# Side-chain changes in an antibody Fv against a thioesterase domain-containing protein

The target was a thioesterase domain-containing protein from the Bacteroidota/Chlorobiota group, and the sequence used may be one domain of it. The site lay mainly on its β-strands and an adjoining loop, where hydrophobic side chains sat among histidines and arginines.

Target sequence: MDKTWSIDDLNATNKGTLMEQLGIEYVTVEDGYVKAKMPVDERTKQPMGLLHGGGSLALAETVGGIGSALIVDLETNDVRGSHMSANHIRAAKDGWVFAEARLLHRGRNTHIWNIDISDEEGMLVSTCRLTNFIIPKQVL

Starting antibody Fv: VH: QVQLVQSGAEVKKPGASVKVSCKASGYTDDKYIMNWVRQAPGQGLEWMGEILIIYGTTYYDEKFQGRVTMTRDTSISTAYMELSRLRSDDTAVYYCARVDVDGLGLIDYWGQGTTVTVSS VL: DIQMTQSPSFLSASVGDRVTITCRASQSVGEELAWYQQKPEKAPKRLIYKVSTLQSGVPSRFSGSGSGTEFTLTISSLQPEDFATYYCQQDSEDGPTFGQGTKLEIK

A model of the two together, with the target as the first chain:
Amino acid sequence: MDKTWSIDDLNATNKGTLMEQLGIEYVTVEDGYVKAKMPVDERTKQPMGLLHGGGSLALAETVGGIGSALIVDLETNDVRGSHMSANHIRAAKDGWVFAEARLLHRGRNTHIWNIDISDEEGMLVSTCRLTNFIIPKQVL
Amino acid sequence: QVQLVQSGAEVKKPGASVKVSCKASGYTDDKYIMNWVRQAPGQGLEWMGEILIIYGTTYYDEKFQGRVTMTRDTSISTAYMELSRLRSDDTAVYYCARVDVDGLGLIDYWGQGTTVTVSS
Amino acid sequence: DIQMTQSPSFLSASVGDRVTITCRASQSVGEELAWYQQKPEKAPKRLIYKVSTLQSGVPSRFSGSGSGTEFTLTISSLQPEDFATYYCQQDSEDGPTFGQGTKLEIK
């Protein structure tokens, strides 16, 4: 898809959502690529003071979801999450983490995204694989 | 491992219909796309269409649009392909072929094939 | 539709030969390309997926390469059991398509 969204427009859609609650901000959006960042602070930490693995999953779901939504014709299709798997590699305890979603498969029924989440020094924090279904609206 | 077992060979007259079944066994869920691919004697593989099992959505190749119907019954892990108004040039081996929705769109398992012979 | 064209359509070679089969897509398929082997009266068997990833149990003499629109299957030292027809397959938003096949005959 060549529909162009400004980063400001996309970030404005976060108002009143989980993304706002977690402080998620989009950084770059291109066809088949999305980058966003999320703070490591009291909104996203687990009880031991480290970034919650579930916060990383929410970030991954966000970038893969918007990535597919910007590709498909939403007048005729819906995008729905199917499956995510993740490996959490490294702890993060402050600052920001950055998710980069890259489209691995652009199919008629599914999109498959790889999402790597890195800290401010570029060290891998989590690596995720997200599958989205692409569903014609008349079936739903 | 996933195994696909198809219904047996069929002999049909021109103008009739045939319905081929494909049962998935082994550990599996409904998160796959079943493809149907046929092969006429001495010919290559011809994709006919697909069904996303979990939602039942279908896409058919233009050549078969209007004559083919793909369905499924998830309670018995079985997909079906029905081809109507049969002609002698529909004589072929019909394969079901699975794509895991997490598997990058490429077929990972094939059924054993079902021979359909259309003769007067 | 993305058309897949294989060359050659048939090939005759001796045991021990290095064999190369080429698959060309009418537009880019990225790395969404698989190779299948089919023996007479048998279902196809996947040899390689994602261009170059060897399926478990497939001999290392099989290899794949390429990207975008041009792809190659190589058999480094042909064995008697390798006579078969070989197909490439792509997947895309327009649905999957197969090459027309390459029949490999052993001299």

All structures and binding outcomes described here were computational estimates, and none was measured. Residues are numbered sequentially along each chain, without an antibody numbering scheme, and antibody residues are labelled heavy or light.

In the starting model, heavy Leu52, Ile54 and Tyr55 of CDR-H2 gathered around target Phe133, while heavy Thr57 rested on target Pro136. Heavy Glu50 and Tyr59 met the target loop at Arg108 and Asn109. In CDR-H3, heavy Val101, Asp102 and Leu104 lay across the strands, and the light chain reached target His105, Arg106 and Arg108. Each variant was compared with the baseline, meaning the best design up to that point.

1. Heavy Y59W was predicted to impair binding severely. In the baseline, this CDR-H2 tyrosine lay against target Arg108 and Asn109. With tryptophan, the complex could not be modelled reliably, so there were no new contacts to interpret. The larger double ring may have fitted poorly beside the target loop, even though it preserved aromatic character.

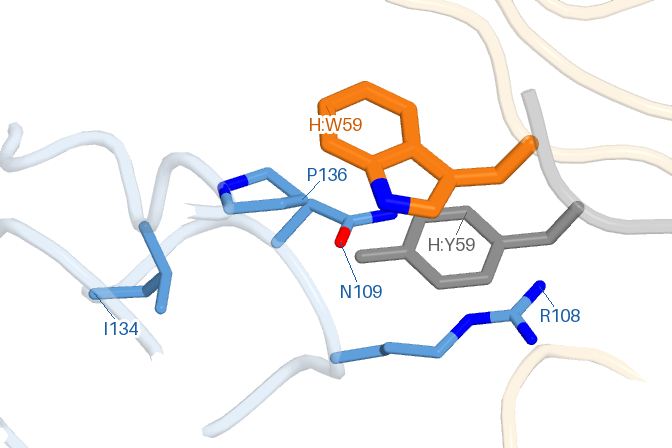
Heavy Y59W near target Arg108, Asn109, Ile134 and Pro136, with the old side chain in gray, the new one in orange and target residues in blue. Throughout, dashed lines are the polar contacts of just the one model drawn; only those that persist from model to model count as bonds in the text.

2. Heavy L52K was expected to reduce affinity sharply. Leucine had sat against target Asn109 and Phe133, whereas the lysine variant gave no dependable binding arrangement. Burying a charge is costly without an opposite charge to pair with, which plausibly made lysine a poor neighbour for the phenylalanine.

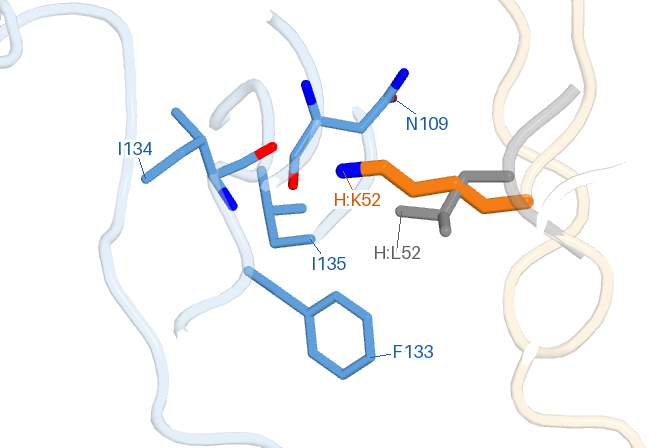
Heavy L52K laid onto the earlier design's pose, with target Asn109, Phe133, Ile134 and Ile135.

3. For heavy I54Y, the prediction was greatly impaired binding. Isoleucine had made a hydrophobic contact with target Phe133. Two aromatic rings can pack well together, but only with suitable space and orientation. No trustworthy pose emerged with tyrosine, so crowding remained a possible but unconfirmed cause.

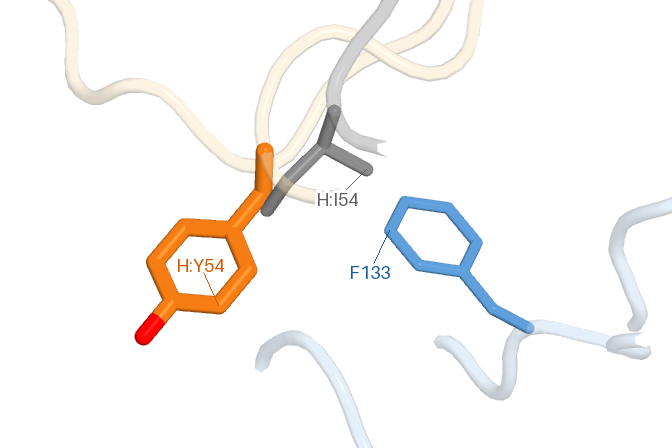
Heavy I54Y beside target Phe133.

4. Heavy L104F was predicted to improve binding. The CDR-H3 leucine had contacted target Ile112, and phenylalanine kept that contact while also reaching target Leu104 and His105. Its broad, flat ring probably covered this largely nonpolar strand surface more fully. The change was carried forward into a new baseline.

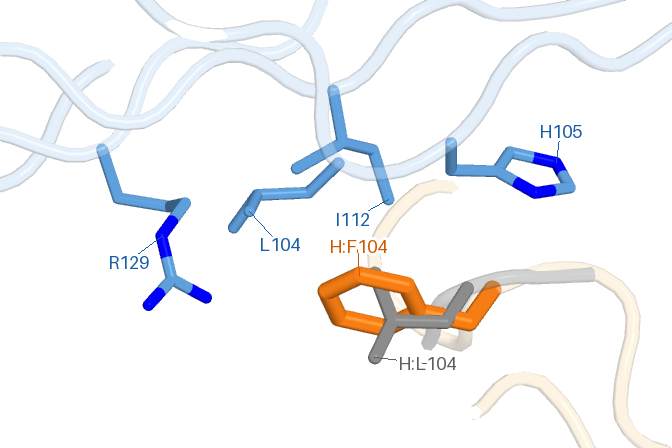
Heavy L104F among target Leu104, His105, Ile112 and Arg129.

5. Heavy L52Y was expected to reduce affinity greatly. Where leucine had touched target Asn109 and Phe133, tyrosine hydrogen-bonded to Asn109 and the Ile134 backbone and lay against Phe133, Ile135 and Pro136. Elsewhere, heavy Lys31 lost its hydrogen bond to the target Ser82 backbone, heavy Tyr55 left target Leu140, and heavy Thr57 exchanged target Pro136 for Ile135. Accommodating the ring may have disturbed the wider interface. New contacts at the changed residue were therefore a poor guide to the overall result.

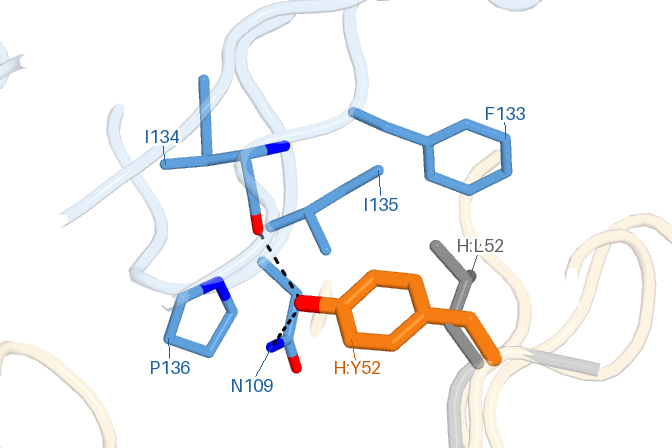
Heavy L52Y with the old binder laid onto the new pose, showing target Asn109 and Phe133 through Pro136.

6. Heavy D102E left predicted binding about the same. The CDR-H3 aspartate had touched target His83 and hydrogen-bonded to Thr131. The longer glutamate contacted both without that bond, and heavy Tyr55 lost touch with target Leu140. Either those interactions mattered little or the new packing compensated. The baseline kept aspartate.

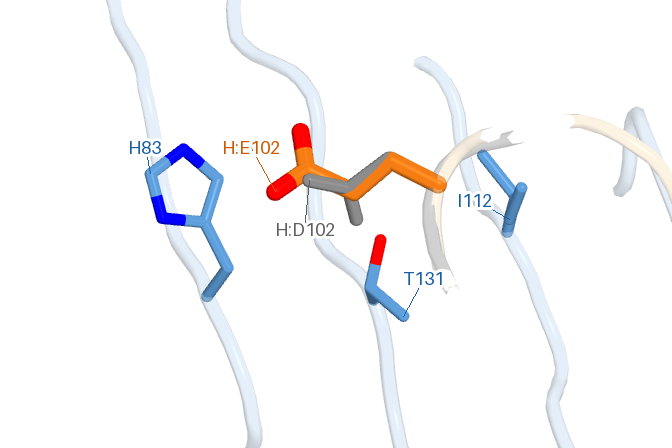
Heavy D102E with target His83, Ile112 and Thr131.

7. With heavy I54V, expected affinity was essentially unchanged. Valine, one carbon smaller than isoleucine, only grazed target Phe133. Together with variant 3, this suggested that the position tolerated a little trimming much better than a bulky ring. Isoleucine was retained.

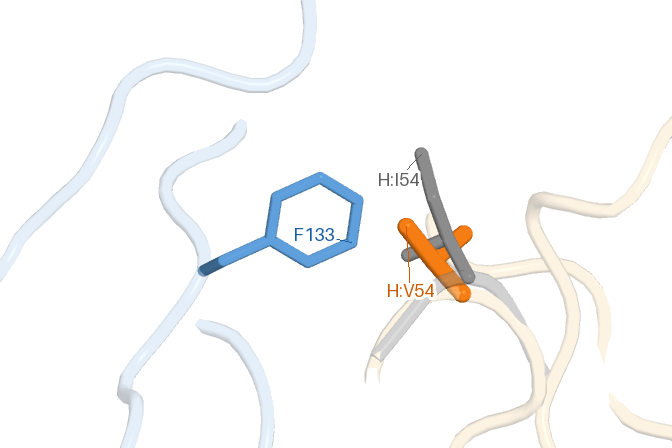
Heavy I54V next to target Phe133.

8. Heavy V101W was predicted to impair binding. Valine had fitted against target Thr110 and Phe133, but tryptophan lay against His83 and Thr131 instead, and heavy Asp102 lost its hydrogen bond to target Thr131. Since variant 6 had shed that bond without evident cost, the added bulk or the loss of valine's packing seemed the likelier cause.

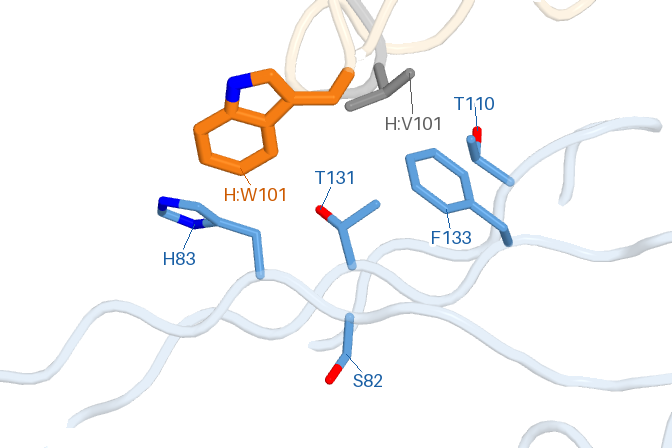
Heavy V101W among target Ser82, His83, Thr110, Thr131 and Phe133.

9. Heavy F104V was expected to reduce affinity. Phenylalanine had spanned target Leu104, His105 and Ile112, while valine only brushed the last two. A new hydrogen bond from light Lys50 to the target Leu104 backbone apparently did not compensate. Both leucine and valine had now ranked below phenylalanine, consistent with this patch favoring a larger hydrophobic surface.

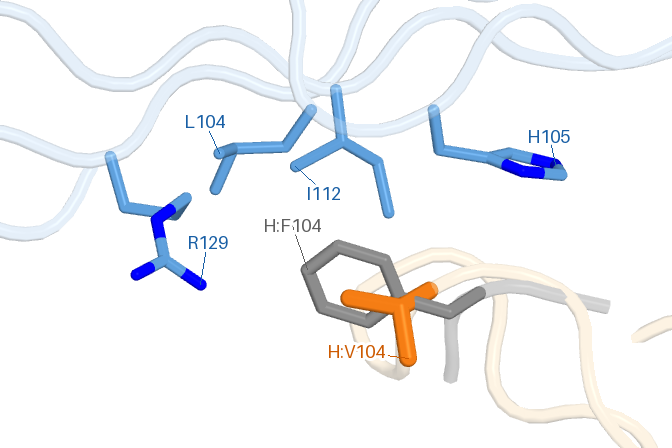
Heavy F104V facing target Leu104, His105, Ile112 and Arg129.

10. Impaired binding was predicted for heavy G105S. The CDR-H3 glycine had scarcely reached target His105, and serine made no consistent contact with the target. However, neighbouring heavy Phe104 lost target Leu104 and His105 and met Arg129, while heavy Asp102 lost its bond to target Thr131. Glycine permits tight turns and close packing, so its role may have been to let the loop position the phenylalanine.

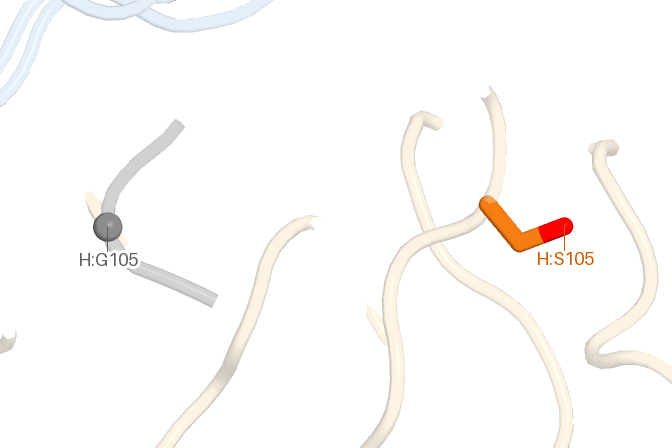
Heavy G105S with the old binder laid onto the new pose and no target residue near enough to be drawn.

11. Heavy Y59D was expected to reduce affinity. Like tyrosine, aspartate contacted target Arg108 and Asn109, and it added a salt bridge to the arginine. But the antibody shifted on the target: heavy Ile33 and Leu52 left target Asn109 and gained Phe133 and Ile135, respectively, and heavy Lys31 lost its bond to the target Ser82 backbone. The charge pair apparently did not repay the rearrangement and the missing ring.

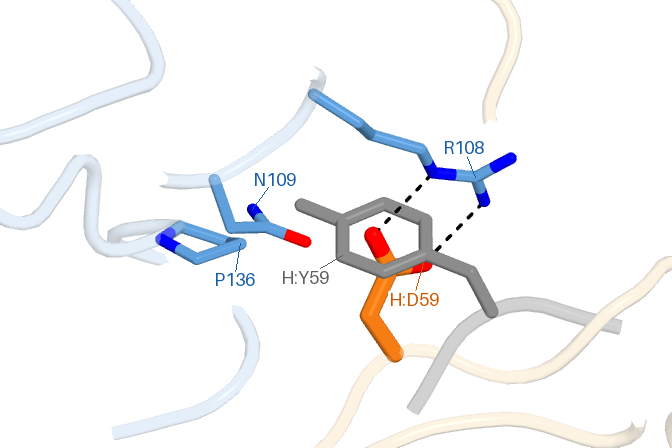
Heavy Y59D with target Arg108, Asn109 and Pro136.

12. Heavy Y59E was predicted to impair binding severely. Glutamate might in principle have paired with target Arg108, but no reliable complex was obtained to compare with tyrosine's packing on the loop. With both acids ranking below tyrosine, a nearby arginine appeared insufficient reason to place a negative charge here.

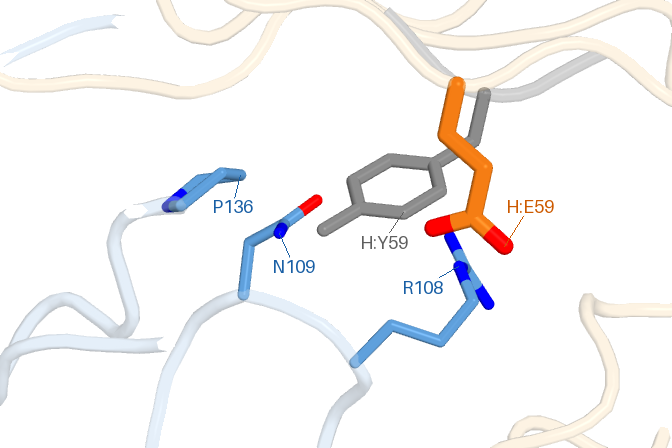
Heavy Y59E near target Arg108, Asn109 and Pro136.

13. Light D91N made no appreciable difference to expected affinity. In the current baseline, this CDR-L3 aspartate made only marginal contact with target His105, as did the similarly shaped asparagine. The charge seemed to contribute little in this setting, and aspartate stayed.

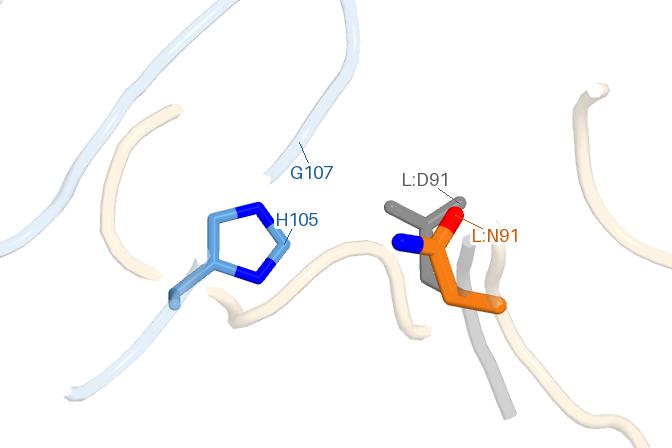
Light D91N beside target His105 and Gly107.

14. A large reduction in affinity was expected from heavy T57D. The CDR-H2 threonine had rested on target Pro136, and the aspartate variant could not be placed with confidence. Proline offers a nonpolar ring and no backbone hydrogen-bond donor, so it was probably an unfavorable neighbour for a carboxylate.

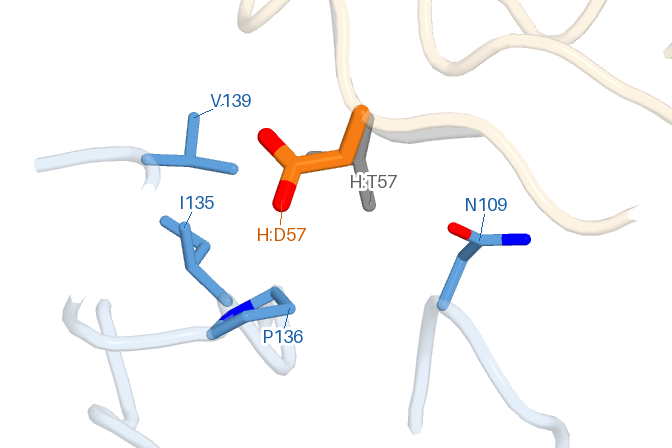
Heavy T57D laid onto the earlier design's pose, with target Asn109, Ile135, Pro136 and Val139.

15. Heavy Y59M was predicted to impair binding. Methionine preserved tyrosine's contact with target Arg108 but not with Asn109, and heavy Tyr55 lost target Leu140. A larger ring, two acids and a flexible hydrophobic chain had all fallen short here, suggesting that tyrosine's particular size and flat shape suited the loop.

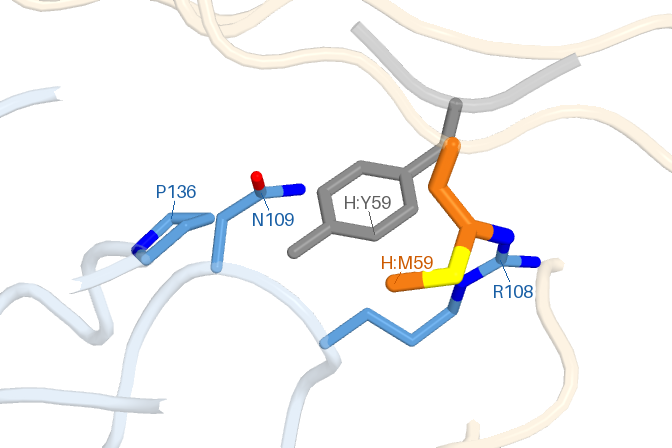
Heavy Y59M alongside target Arg108, Asn109 and Pro136.

16. Reduced affinity was expected for heavy T57L. Leucine lay against target Pro136 just as threonine had, so the contacts did not explain the result. Taken with variant 14, it pointed tentatively to a preference for a small, uncharged side chain.

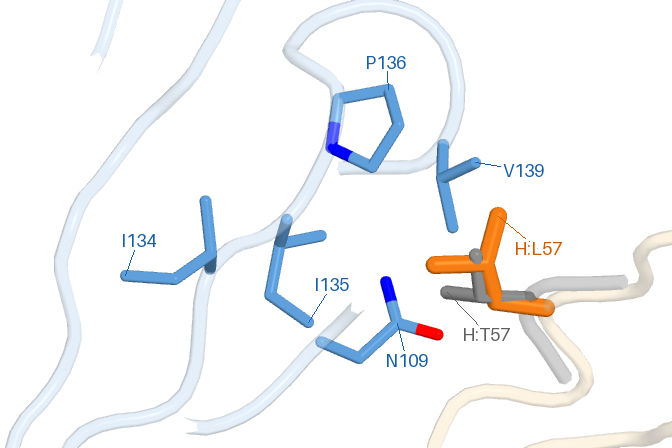
Heavy T57L with target Asn109, Ile134, Ile135, Pro136 and Val139.

17. Light E32S was expected to enhance affinity. In the baseline, the CDR-L1 glutamate lay against target His105. Serine hardly reached that histidine, but light Asp91 now formed a hydrogen bond to it. A smaller, neutral residue may have made room for this bond or eased repulsion between nearby acids. The change was carried forward.

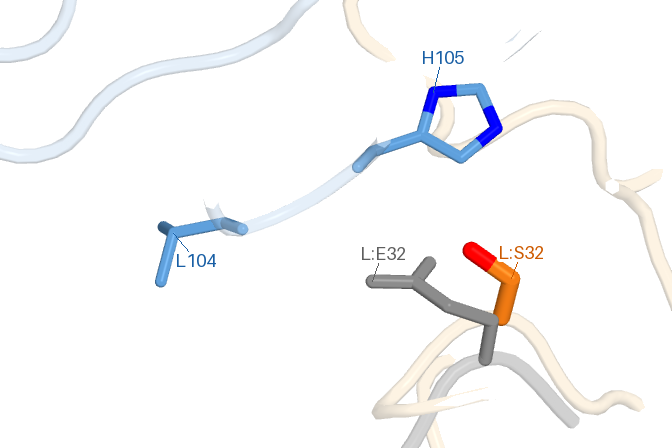
Light E32S near target Leu104 and His105.

The best design overall was heavy L104F/light E32S, which was predicted to improve binding greatly over the start and had a confidently modelled interface.

Final antibody Fv: VH: QVQLVQSGAEVKKPGASVKVSCKASGYTDDKYIMNWVRQAPGQGLEWMGEILIIYGTTYYDEKFQGRVTMTRDTSISTAYMELSRLRSDDTAVYYCARVDVDGFGLIDYWGQGTTVTVSS VL: DIQMTQSPSFLSASVGDRVTITCRASQSVGESLAWYQQKPEKAPKRLIYKVSTLQSGVPSRFSGSGSGTEFTLTISSLQPEDFATYYCQQDSEDGPTFGQGTKLEIK

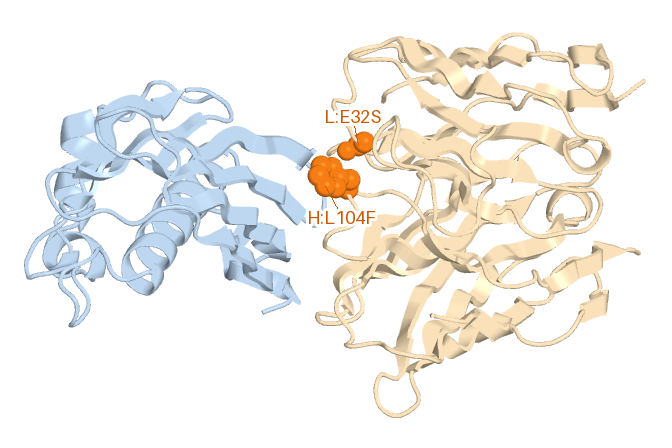
The whole final complex, with the target in pale blue, the binder in pale orange and side chains differing from the start as orange spheres.

Overall, the predictions favored closely fitted hydrophobic side chains on two patches of the target's strands. At target Leu104, His105 and Ile112, they favored phenylalanine at heavy 104, with glycine next to it at heavy 105. Around target Phe133, they favored aliphatic residues: leucine at heavy 52, isoleucine or valine at heavy 54, and valine at heavy 101. Nearby, heavy Thr57 on target Pro136 and heavy Tyr59 on target Arg108 ranked above every replacement tried.

Polar contacts completed the modelled interface. Beside target His105, the predictions favored a small, neutral serine at light 32, with light Asp91 bonding to the histidine. Heavy Glu50 and light Glu93 formed salt bridges with target Arg108 and Arg106, respectively, although no variant tested their contribution. Conservative changes were tolerated at heavy 102 and, before light E32S was introduced, at light 91.

The changes to avoid, according to the predictions, were large aromatic rings at heavy 52, 54 and 101, a smaller side chain at heavy 104, lysine at heavy 52, and acids at heavy 57 or 59. An added hydrogen bond or salt bridge was no assurance of better predicted binding when the surrounding contacts rearranged with it.